Designing a minibinder against a bacterial ricin B lectin domain

The surface our binder covers is a spread of strands and loops, with a little helix, on a bacterial ricin B lectin domain-containing protein. It mixes hydrophobic side chains with polar and charged ones. Every structure and outcome here is a computed view of that interface, and nothing has been measured at the bench.

Target sequence: MDPRTDSSRVRIKNIKSGKYLSVQGDYSNWLNDDASLTIREWLNLSPLKSPQVWRILQKSDNSWIMLNQNSCLLASIRARSQANDAIAIQYHIQNVSEEFQHWNFELLENGNFLIKNVHSHKYIGPQCRSTENDHYCIQWDSQILEDSYQEWTFEKI

Starting binder, 63 residues: MIIKLDPDKMKKLSDKDKELIFEALLEIRDYPDKADQAIIEAVEKADNPEYLKQLLKNFKELL

Computed backbone of the complex, before any changes:
């Protein structure tokens, strides 16, 4: 449940939509470098083949990587952007200085987490606060208000 | 030094290779002084040993 205390396989559930952090499209895109991350309904696939299964690993500097188990690519922000609305992607591992692939998890009083990019200090949520299946995820300044679209839970597999 | 891997070869990872990668990453994080041995042991069992070896070396640099 808390990714900061156990480095196991997880699905990452968006609170507003009830959908899971995934990779856009279908199996033909799920292994691609620079593929966009989305929210998507639960997929009935083995954990090793699901784009919704992540490994959460702490680095020695106490920041985290989010490894997509199916692709072995890291959750990242496209173009190393620090802008609002920049697209979340999976991307091949970069040098340790490349913080656009590094994350922190902030626990809220309600028990949910915010997922913060180390480079931009912005938070992951579905674009336009969407609940639509396979909708892009982006980073945006903190908006911990009414709809919990930047809030997540981790479901241990 | 992190070396960019060929995305087409990544698509050839077997389910066994994916399990070996994850288990090796835990050993590298938890026992960094033994990271090279963890990589050797995973590579010995791998279906795609050359790709898995370089991937794990890249993660060793990161973790």
């Amino acid at each position: 449940m808390d990714p900061r205390t156990d480095s196991s396989r997880v699905r990452i559930k968006n609170i507003k939509s009830g959908k899971y952090l995934s990779v856009q499209g279908d199996y033909s895109n799920w292994l691609n470098d620079d593929a966009s991350l989305t929210i998507r309904e639960w997929l009935n696939l083995s954990p090793l083949k699901s784009p919704q299964v992540w490994r959460i690993l702490q680095k020695s500097d106490n920041s985290w990587i989010m490894l997509n188990q199916n692709s072995c690519l890291l959750a990242s922000i496209r173009a190393r952007s620090q802008a609002n609305d920049a697209i979340a992607i999976q991307y091949h591992i970069q040098n340790v200085s490349e913080e656009f692939q590094h994350w922190n998890f902030e626990l809220l009083e309600n028990g949910n987490f915010l997922i913060k990019n180390v480079h931009s200090h912005k938070y992951i949520g579905p674009q336009c606060r969407s609940t639509e299946n396979d909708h892009y995820c982006i980073q945006w300044d903190s908006q911990i208000l009414e709809d919990s679209y930047q809030e997540w839970t981790f479901e241990k597999i | 030094m992190i070396i960019k891997l060929d995305p087409d070869k990544m698509k050839k990872l077997s389910d066994k290779d994916k399990e070996l990668i994850f288990e090796a990453l835990l050993e590298i994080r938890d026992y960094p002084d033994k990271a090279d041995q963890a990589i050797i042991e995973a590579v010995e069992k791998a279906d795609n040993p050359e790709y898995l070896k370089q991937l794990l070396k890249n993660f060793k640099e990161l973790l």

The binder meets this surface through helices 1, 2 and 4 and the loops at its ends. Each mutant is made from, and compared with, the current lead, which begins as the starting binder. Residues belong to the binder unless marked as the target's.

Problem. Is F22H predicted to give the target a stronger partner than the current lead?

Solution. No, a far weaker one. F22, in helix 2, rests against target R55, and with histidine the model cannot place the binder reliably. In these surroundings, the smaller, more polar ring seems a poor substitute.

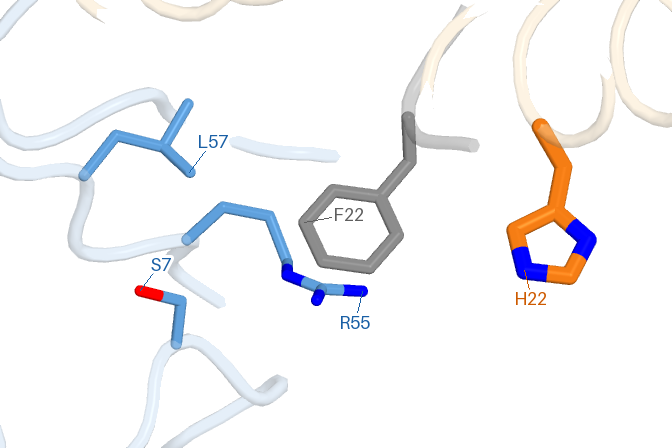
F22H on the lead's pose near target S7, R55 and L57, with the old side chain gray, the new one orange and target residues blue. Dashes in these pictures mark polar contacts in a single prediction; the text follows the consensus of the predictions, so the two can differ.

Problem. How does D15Q/K18S/L62D compare with the current lead in predicted affinity?

Solution. It falls far short, with no dependable placement. In helix 2, D15 pairs with target K49 and K18 hydrogen-bonds to target L48 and N70. In helix 4, L62 nestles against target I65, I93 and V96. Removing polar anchors and putting charge on a greasy patch could both hurt.

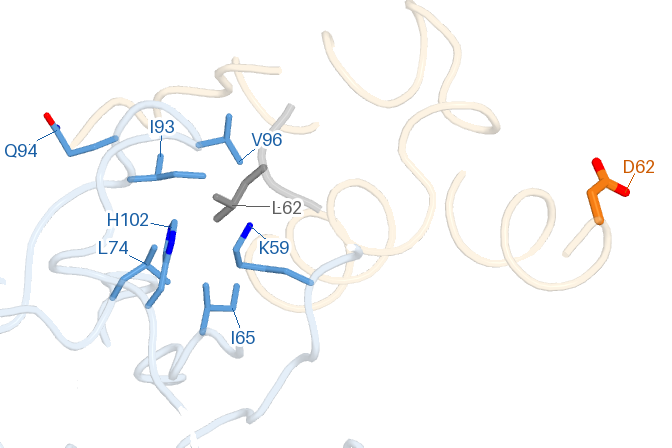
L62D on the lead's pose near target I65, I93 and V96.

Problem. Does I2F favor or disfavor binding in the model?

Solution. It favors binding and becomes the current lead. This N-terminal loop residue keeps the same partners, target I93, Q94 and N95, which a broad ring may cover more fully. Elsewhere, P7 reaches target D33, K18 target C72 and L62 target H102, while K18 lets go of the target's L48 backbone and F59 of target L67.

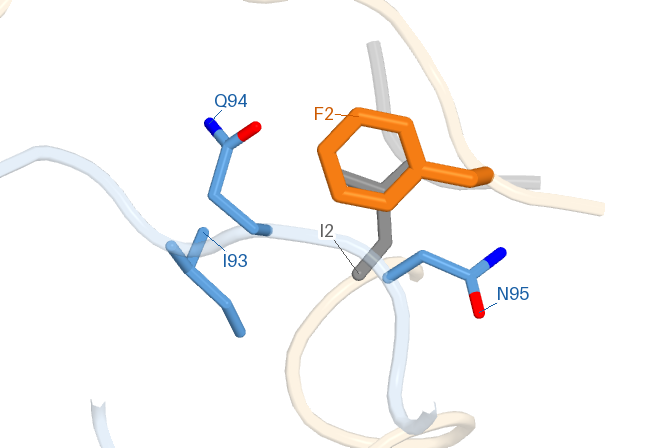
I2F beside target I93, Q94 and N95.

Problem. Is E19Q/L55A/N58E expected to weaken the interaction?

Solution. Yes, greatly, and the binder's position becomes uncertain. In the current lead, E19 of helix 2 forms a salt bridge with target R55, which neutral glutamine cannot do. In helix 4, L55 grazes target I93 and N58 lies against it. Any of these changes could be responsible.

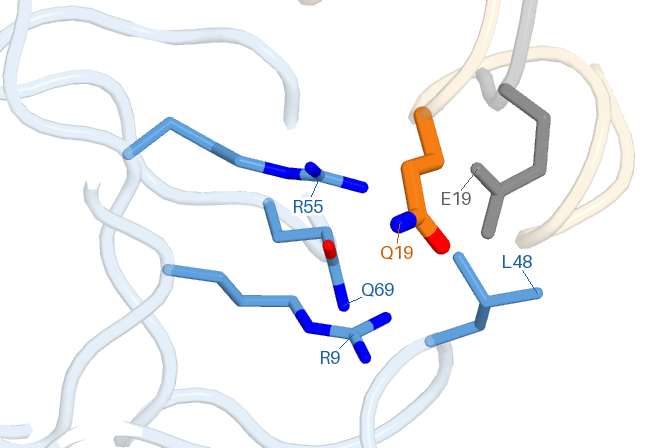
E19Q on the lead's pose near target R9, L48 and R55.

Problem. Does P7D/R29K/L63V make a stronger predicted partner?

Solution. No, a much weaker one. P7, in helix 1, sits against target D33 and H92, whereas aspartate finds no lasting contact, perhaps repelled by target D33. The C-terminal residue loses its backbone hydrogen bonds to target S60. K29, in helix 2, settles against target Q58, but that evidently does not compensate.

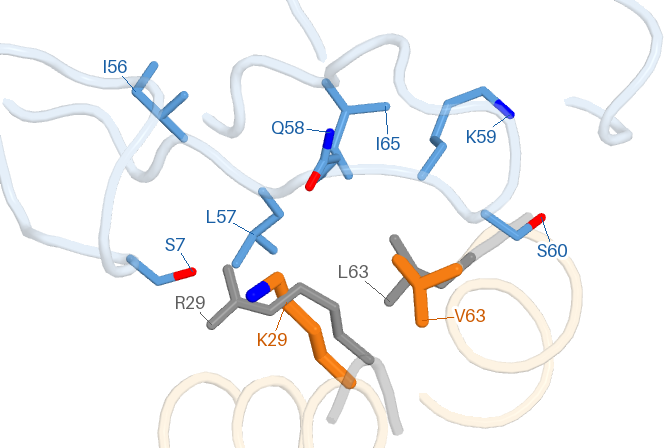
L63V and R29K near target L57, Q58 and S60.

Problem. How does F22H compare in predicted affinity now that the current lead carries F2?

Solution. It again falls far short. The phenylalanine against target R55 is gone and no reliable placement emerges, so the ring at position 2 does not rescue it.

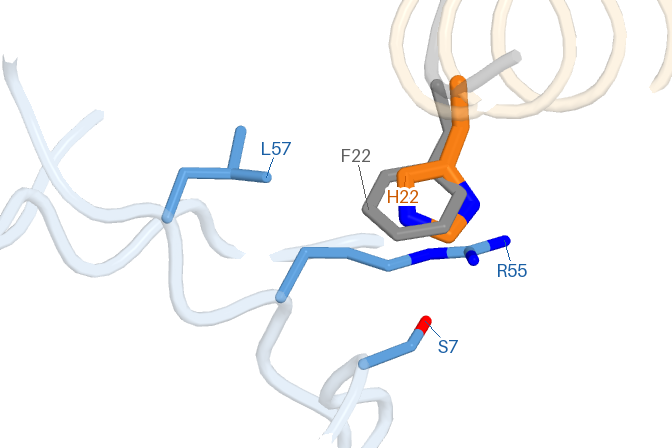
F22H on the lead's pose near target S7, R55 and L57.

Problem. Does F59L favor or disfavor modelled binding?

Solution. It strongly disfavors binding. From helix 4, F59 spans target I65, L74 and I93, while leucine keeps only target I93. Both side chains are hydrophobic, so this patch probably needs the ring's size and shape too.

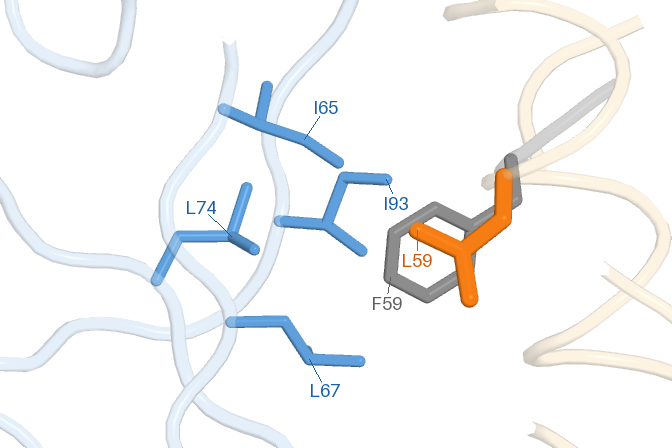
F59L among target I65, L67, L74 and I93.

Problem. Does K18A weaken the predicted interaction?

Solution. Yes, by a large margin. K18 hydrogen-bonds to the side chain and backbone of target N70 and leans on target C72. Alanine merely brushes target Q69 and C72. Lysine's reach and hydrogen-bonding tip appear to matter here.

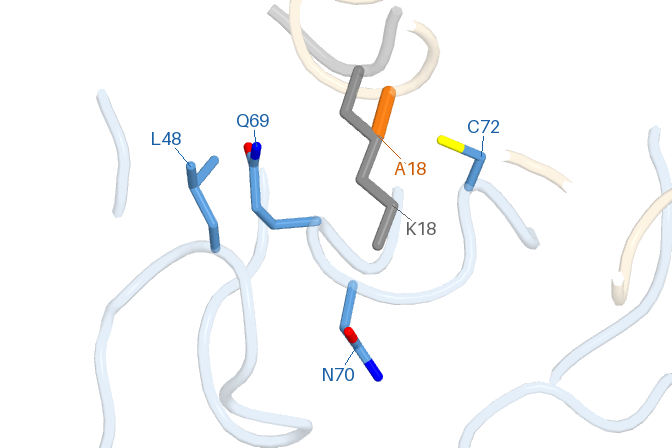
K18A near target Q69, N70 and C72.

Problem. Would we expect L26F/R29K/F59I to give the target a stronger partner?

Solution. No, a far weaker one. Positions 26 and 29, in helix 2, only skim the target before and after. I59 keeps target I93 but loses target I65 and L74, just as leucine does. That makes it the likeliest culprit, though it is not tested alone.

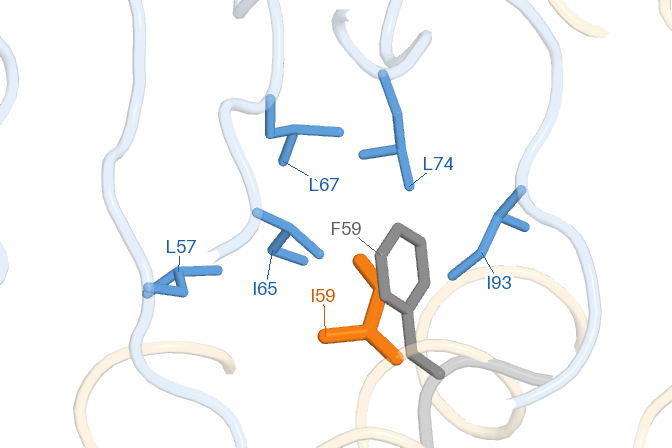
F59I among target I65, L74 and I93.

Problem. Where does R29M/L55F/E61I stand against the current lead in computed affinity?

Solution. Far below it. The binder docks differently, with position 29 leaving the edge of target I56, L57 and Q58 for target I65 and I93. In helix 4, positions 55 and 61 lose their light contacts with target I93 and V96, respectively. Added hydrophobic surface may encourage a competing arrangement.

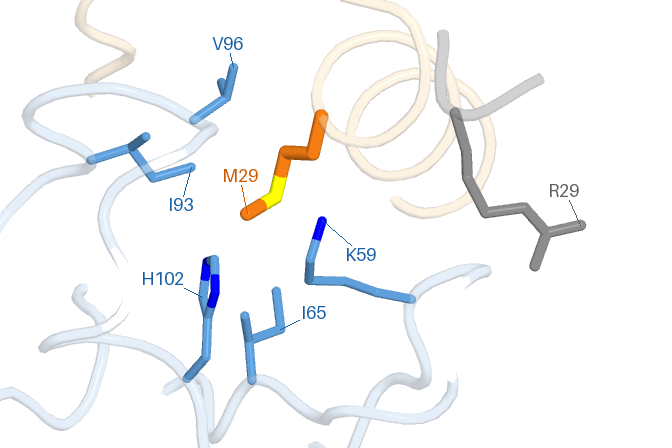
R29M near target I65 and I93, with the old binder laid onto the new pose.

Problem. Is K18A/F59I/L62N predicted to favor or disfavor binding?

Solution. It heavily disfavors binding, and the model finds no trustworthy arrangement. K18A, already costly alone, removes the hydrogen bonds to target N70. The other mutations take away the ring spanning target I65, L74 and I93 and make a neighboring hydrophobic contact polar.

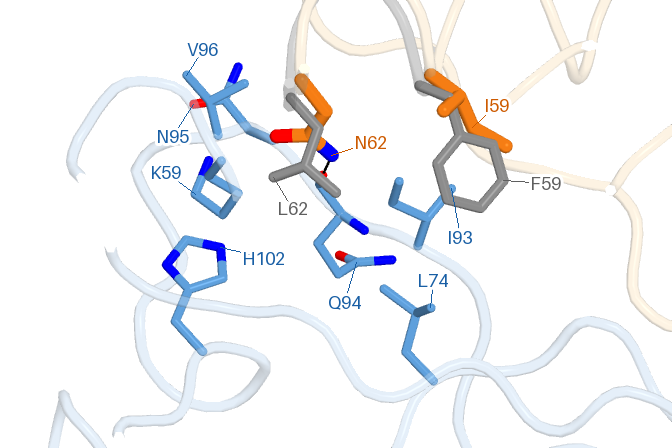
L62N and F59I near target L74, I93 and V96.

Problem. Does M10D/F22R/L62G weaken the interaction in the model?

Solution. Yes, severely, leaving the placement unresolved. M10, in helix 1, lies against target C72 and L73, an unpromising home for a charge. Arginine at 22 would face target R55, another positive charge, and glycine at 62 leaves nothing to cover target I65 and V96. We cannot separate these effects.

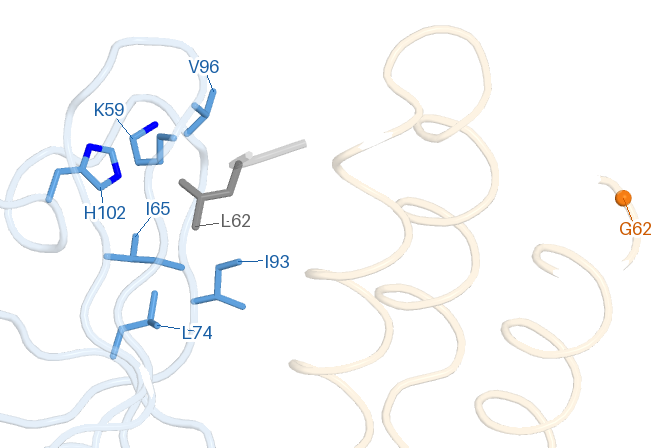
L62G on the lead's pose near target I65, I93 and V96.

Problem. Is L26Y/R29Q/N58Q a stronger partner, as modelled?

Solution. No, a far weaker one, with no convincing placement. L26 and R29 only graze the target around L57, and N58 rests on target I93. These modest contacts do not explain so large a drop.

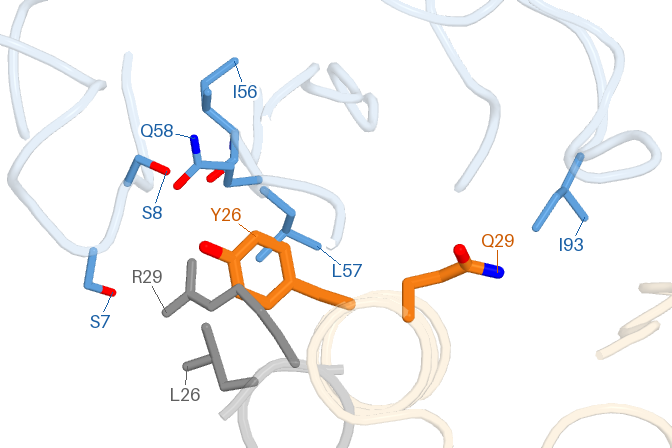
R29Q and L26Y on the lead's pose near target S7, L57 and Q58.

Problem. How does F2M compare with the current lead in predicted affinity?

Solution. It falls short. Methionine still meets target I93, Q94 and N95, though K18 slips off target C72. Since phenylalanine also beats isoleucine here, a flat, rigid ring plausibly fits best.

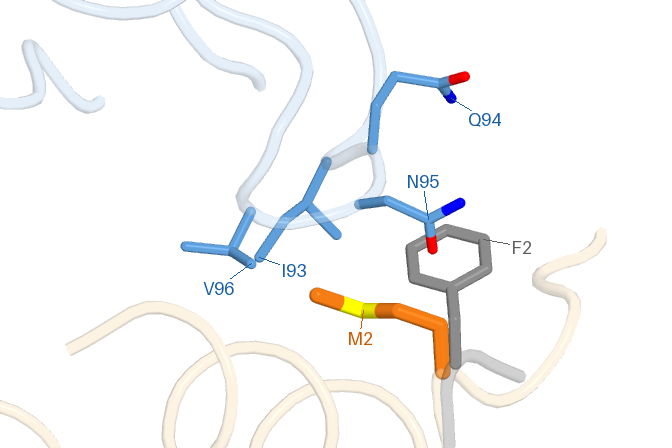
F2M beside target I93, Q94 and N95.

Problem. Does F2K/K9E/M10K favor or disfavor computed binding?

Solution. It disfavors binding. K2 keeps target Q94 and N95 but loses target I93. K10 trades target C72 and L73 for a hydrogen bond to the target's L31 backbone, and K11 loses target N32. Position 9, in helix 1, has no persistent contact either way. Lost hydrophobic contact is a reasonable suspect.

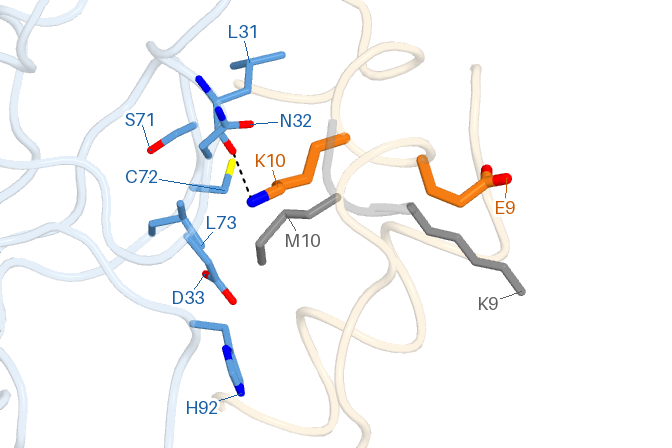
M10K and K9E near target L31, C72 and L73.

Problem. Is E19K expected to weaken the interaction?

Solution. Yes, sharply. E19 lies against target L48 and pairs with target R55, while lysine holds neither. The binder shifts, pulling F2 off target I93, M10 off target C72 and K11 off target L31. Charge repulsion is a likely cause.

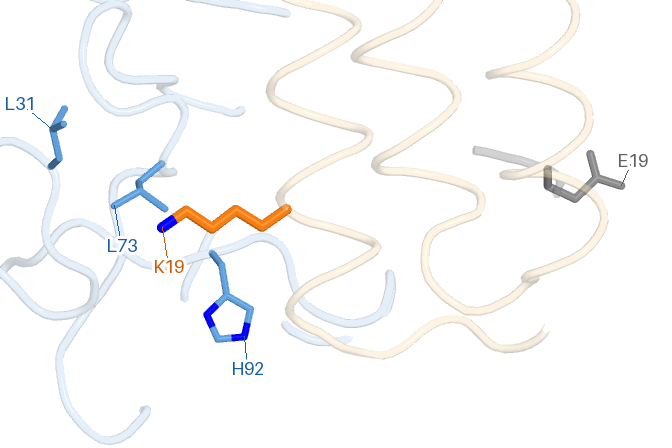
E19K with target L31, L73 and H92, the old binder laid onto the new pose.

Problem. Does F22H/L26D/R29E give the target a stronger predicted partner?

Solution. Yes, a stronger one, and it becomes the current lead. Where L26 and R29 only skimmed the surface, D26 forms salt bridges with target R9 and R55, and E29 with target R55. H22 stays against target R55 and adds hydrogen bonds to it and to the target's Q69 backbone. Elsewhere, I21 gains target C72 and F59 regains target L67, while L13 loses target C72 and D15 target L48.

F22H fares badly alone, so its value appears to depend on its neighbors. Acids facing the target's arginines may hold helix 2 where histidine can hydrogen-bond, but no single mutation can claim the gain.

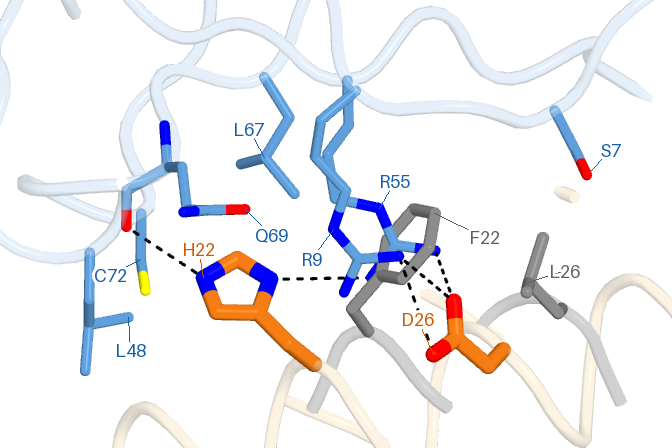
F22H and L26D near target R9, R55 and Q69.

Problem. How does H22E compare with the current lead in modelled affinity?

Solution. It falls far short. Glutamate forms a salt bridge with target R55 and still touches target Q69, but histidine's ring contact with target R55 and its hydrogen bonds are lost, and I21 leaves target C72. Another acid among E19, D26 and E29 may also crowd too much negative charge together.

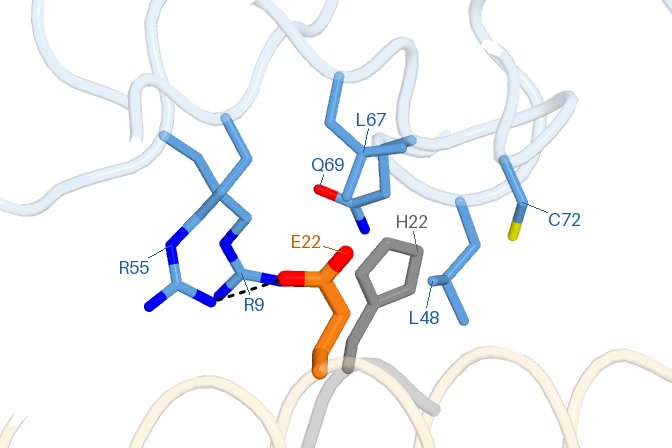
H22E near target R9, R55 and Q69.

Problem. Does E29D favor or disfavor predicted binding?

Solution. It does neither appreciably, and the current lead keeps E29. The shorter acid exchanges the salt bridge with target R55 for a hydrogen bond to target S7, suggesting that this particular bridge is replaceable.

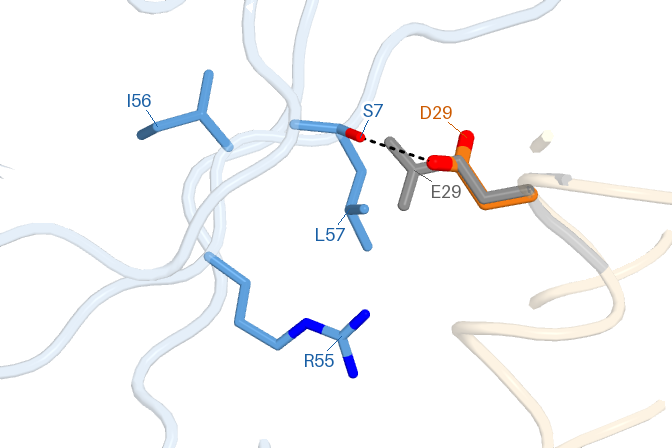
E29D near target S7 and R55.

The best design overall carries I2F/F22H/L26D/R29E. It is predicted to bind far better than the starting binder, and its interface is modelled with confidence.

Final binder: MFIKLDPDKMKKLSDKDKELIHEALDEIEDYPDKADQAIIEAVEKADNPEYLKQLLKNFKELL

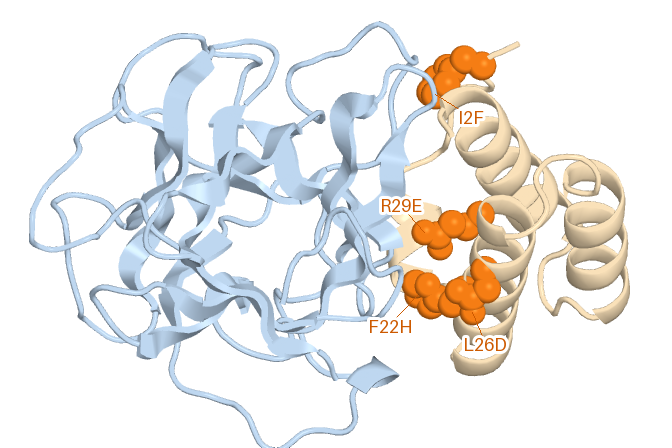
The final complex, with the target pale blue, the binder pale orange and side chains that differ from the start as orange spheres.

What, then, does this target want? On its hydrophobic side, the predictions favor phenylalanine at 59, across target I65, L67, L74 and I93, and at 2, along target I93, Q94 and N95. They also support keeping L62 against target I65 and V96, and M10 against target C72 and L73, although those positions change only alongside others.

On its polar side, the predictions favor lysine at 18 for target N70, glutamate at 19, and the combination of histidine at 22 with acids at 26 and 29 around target R9 and R55. Either acid serves at 29. They argue against shrinking the side chain at 18 or 59, making 19 positive, making 22 acidic, or introducing H22 without its acidic neighbors.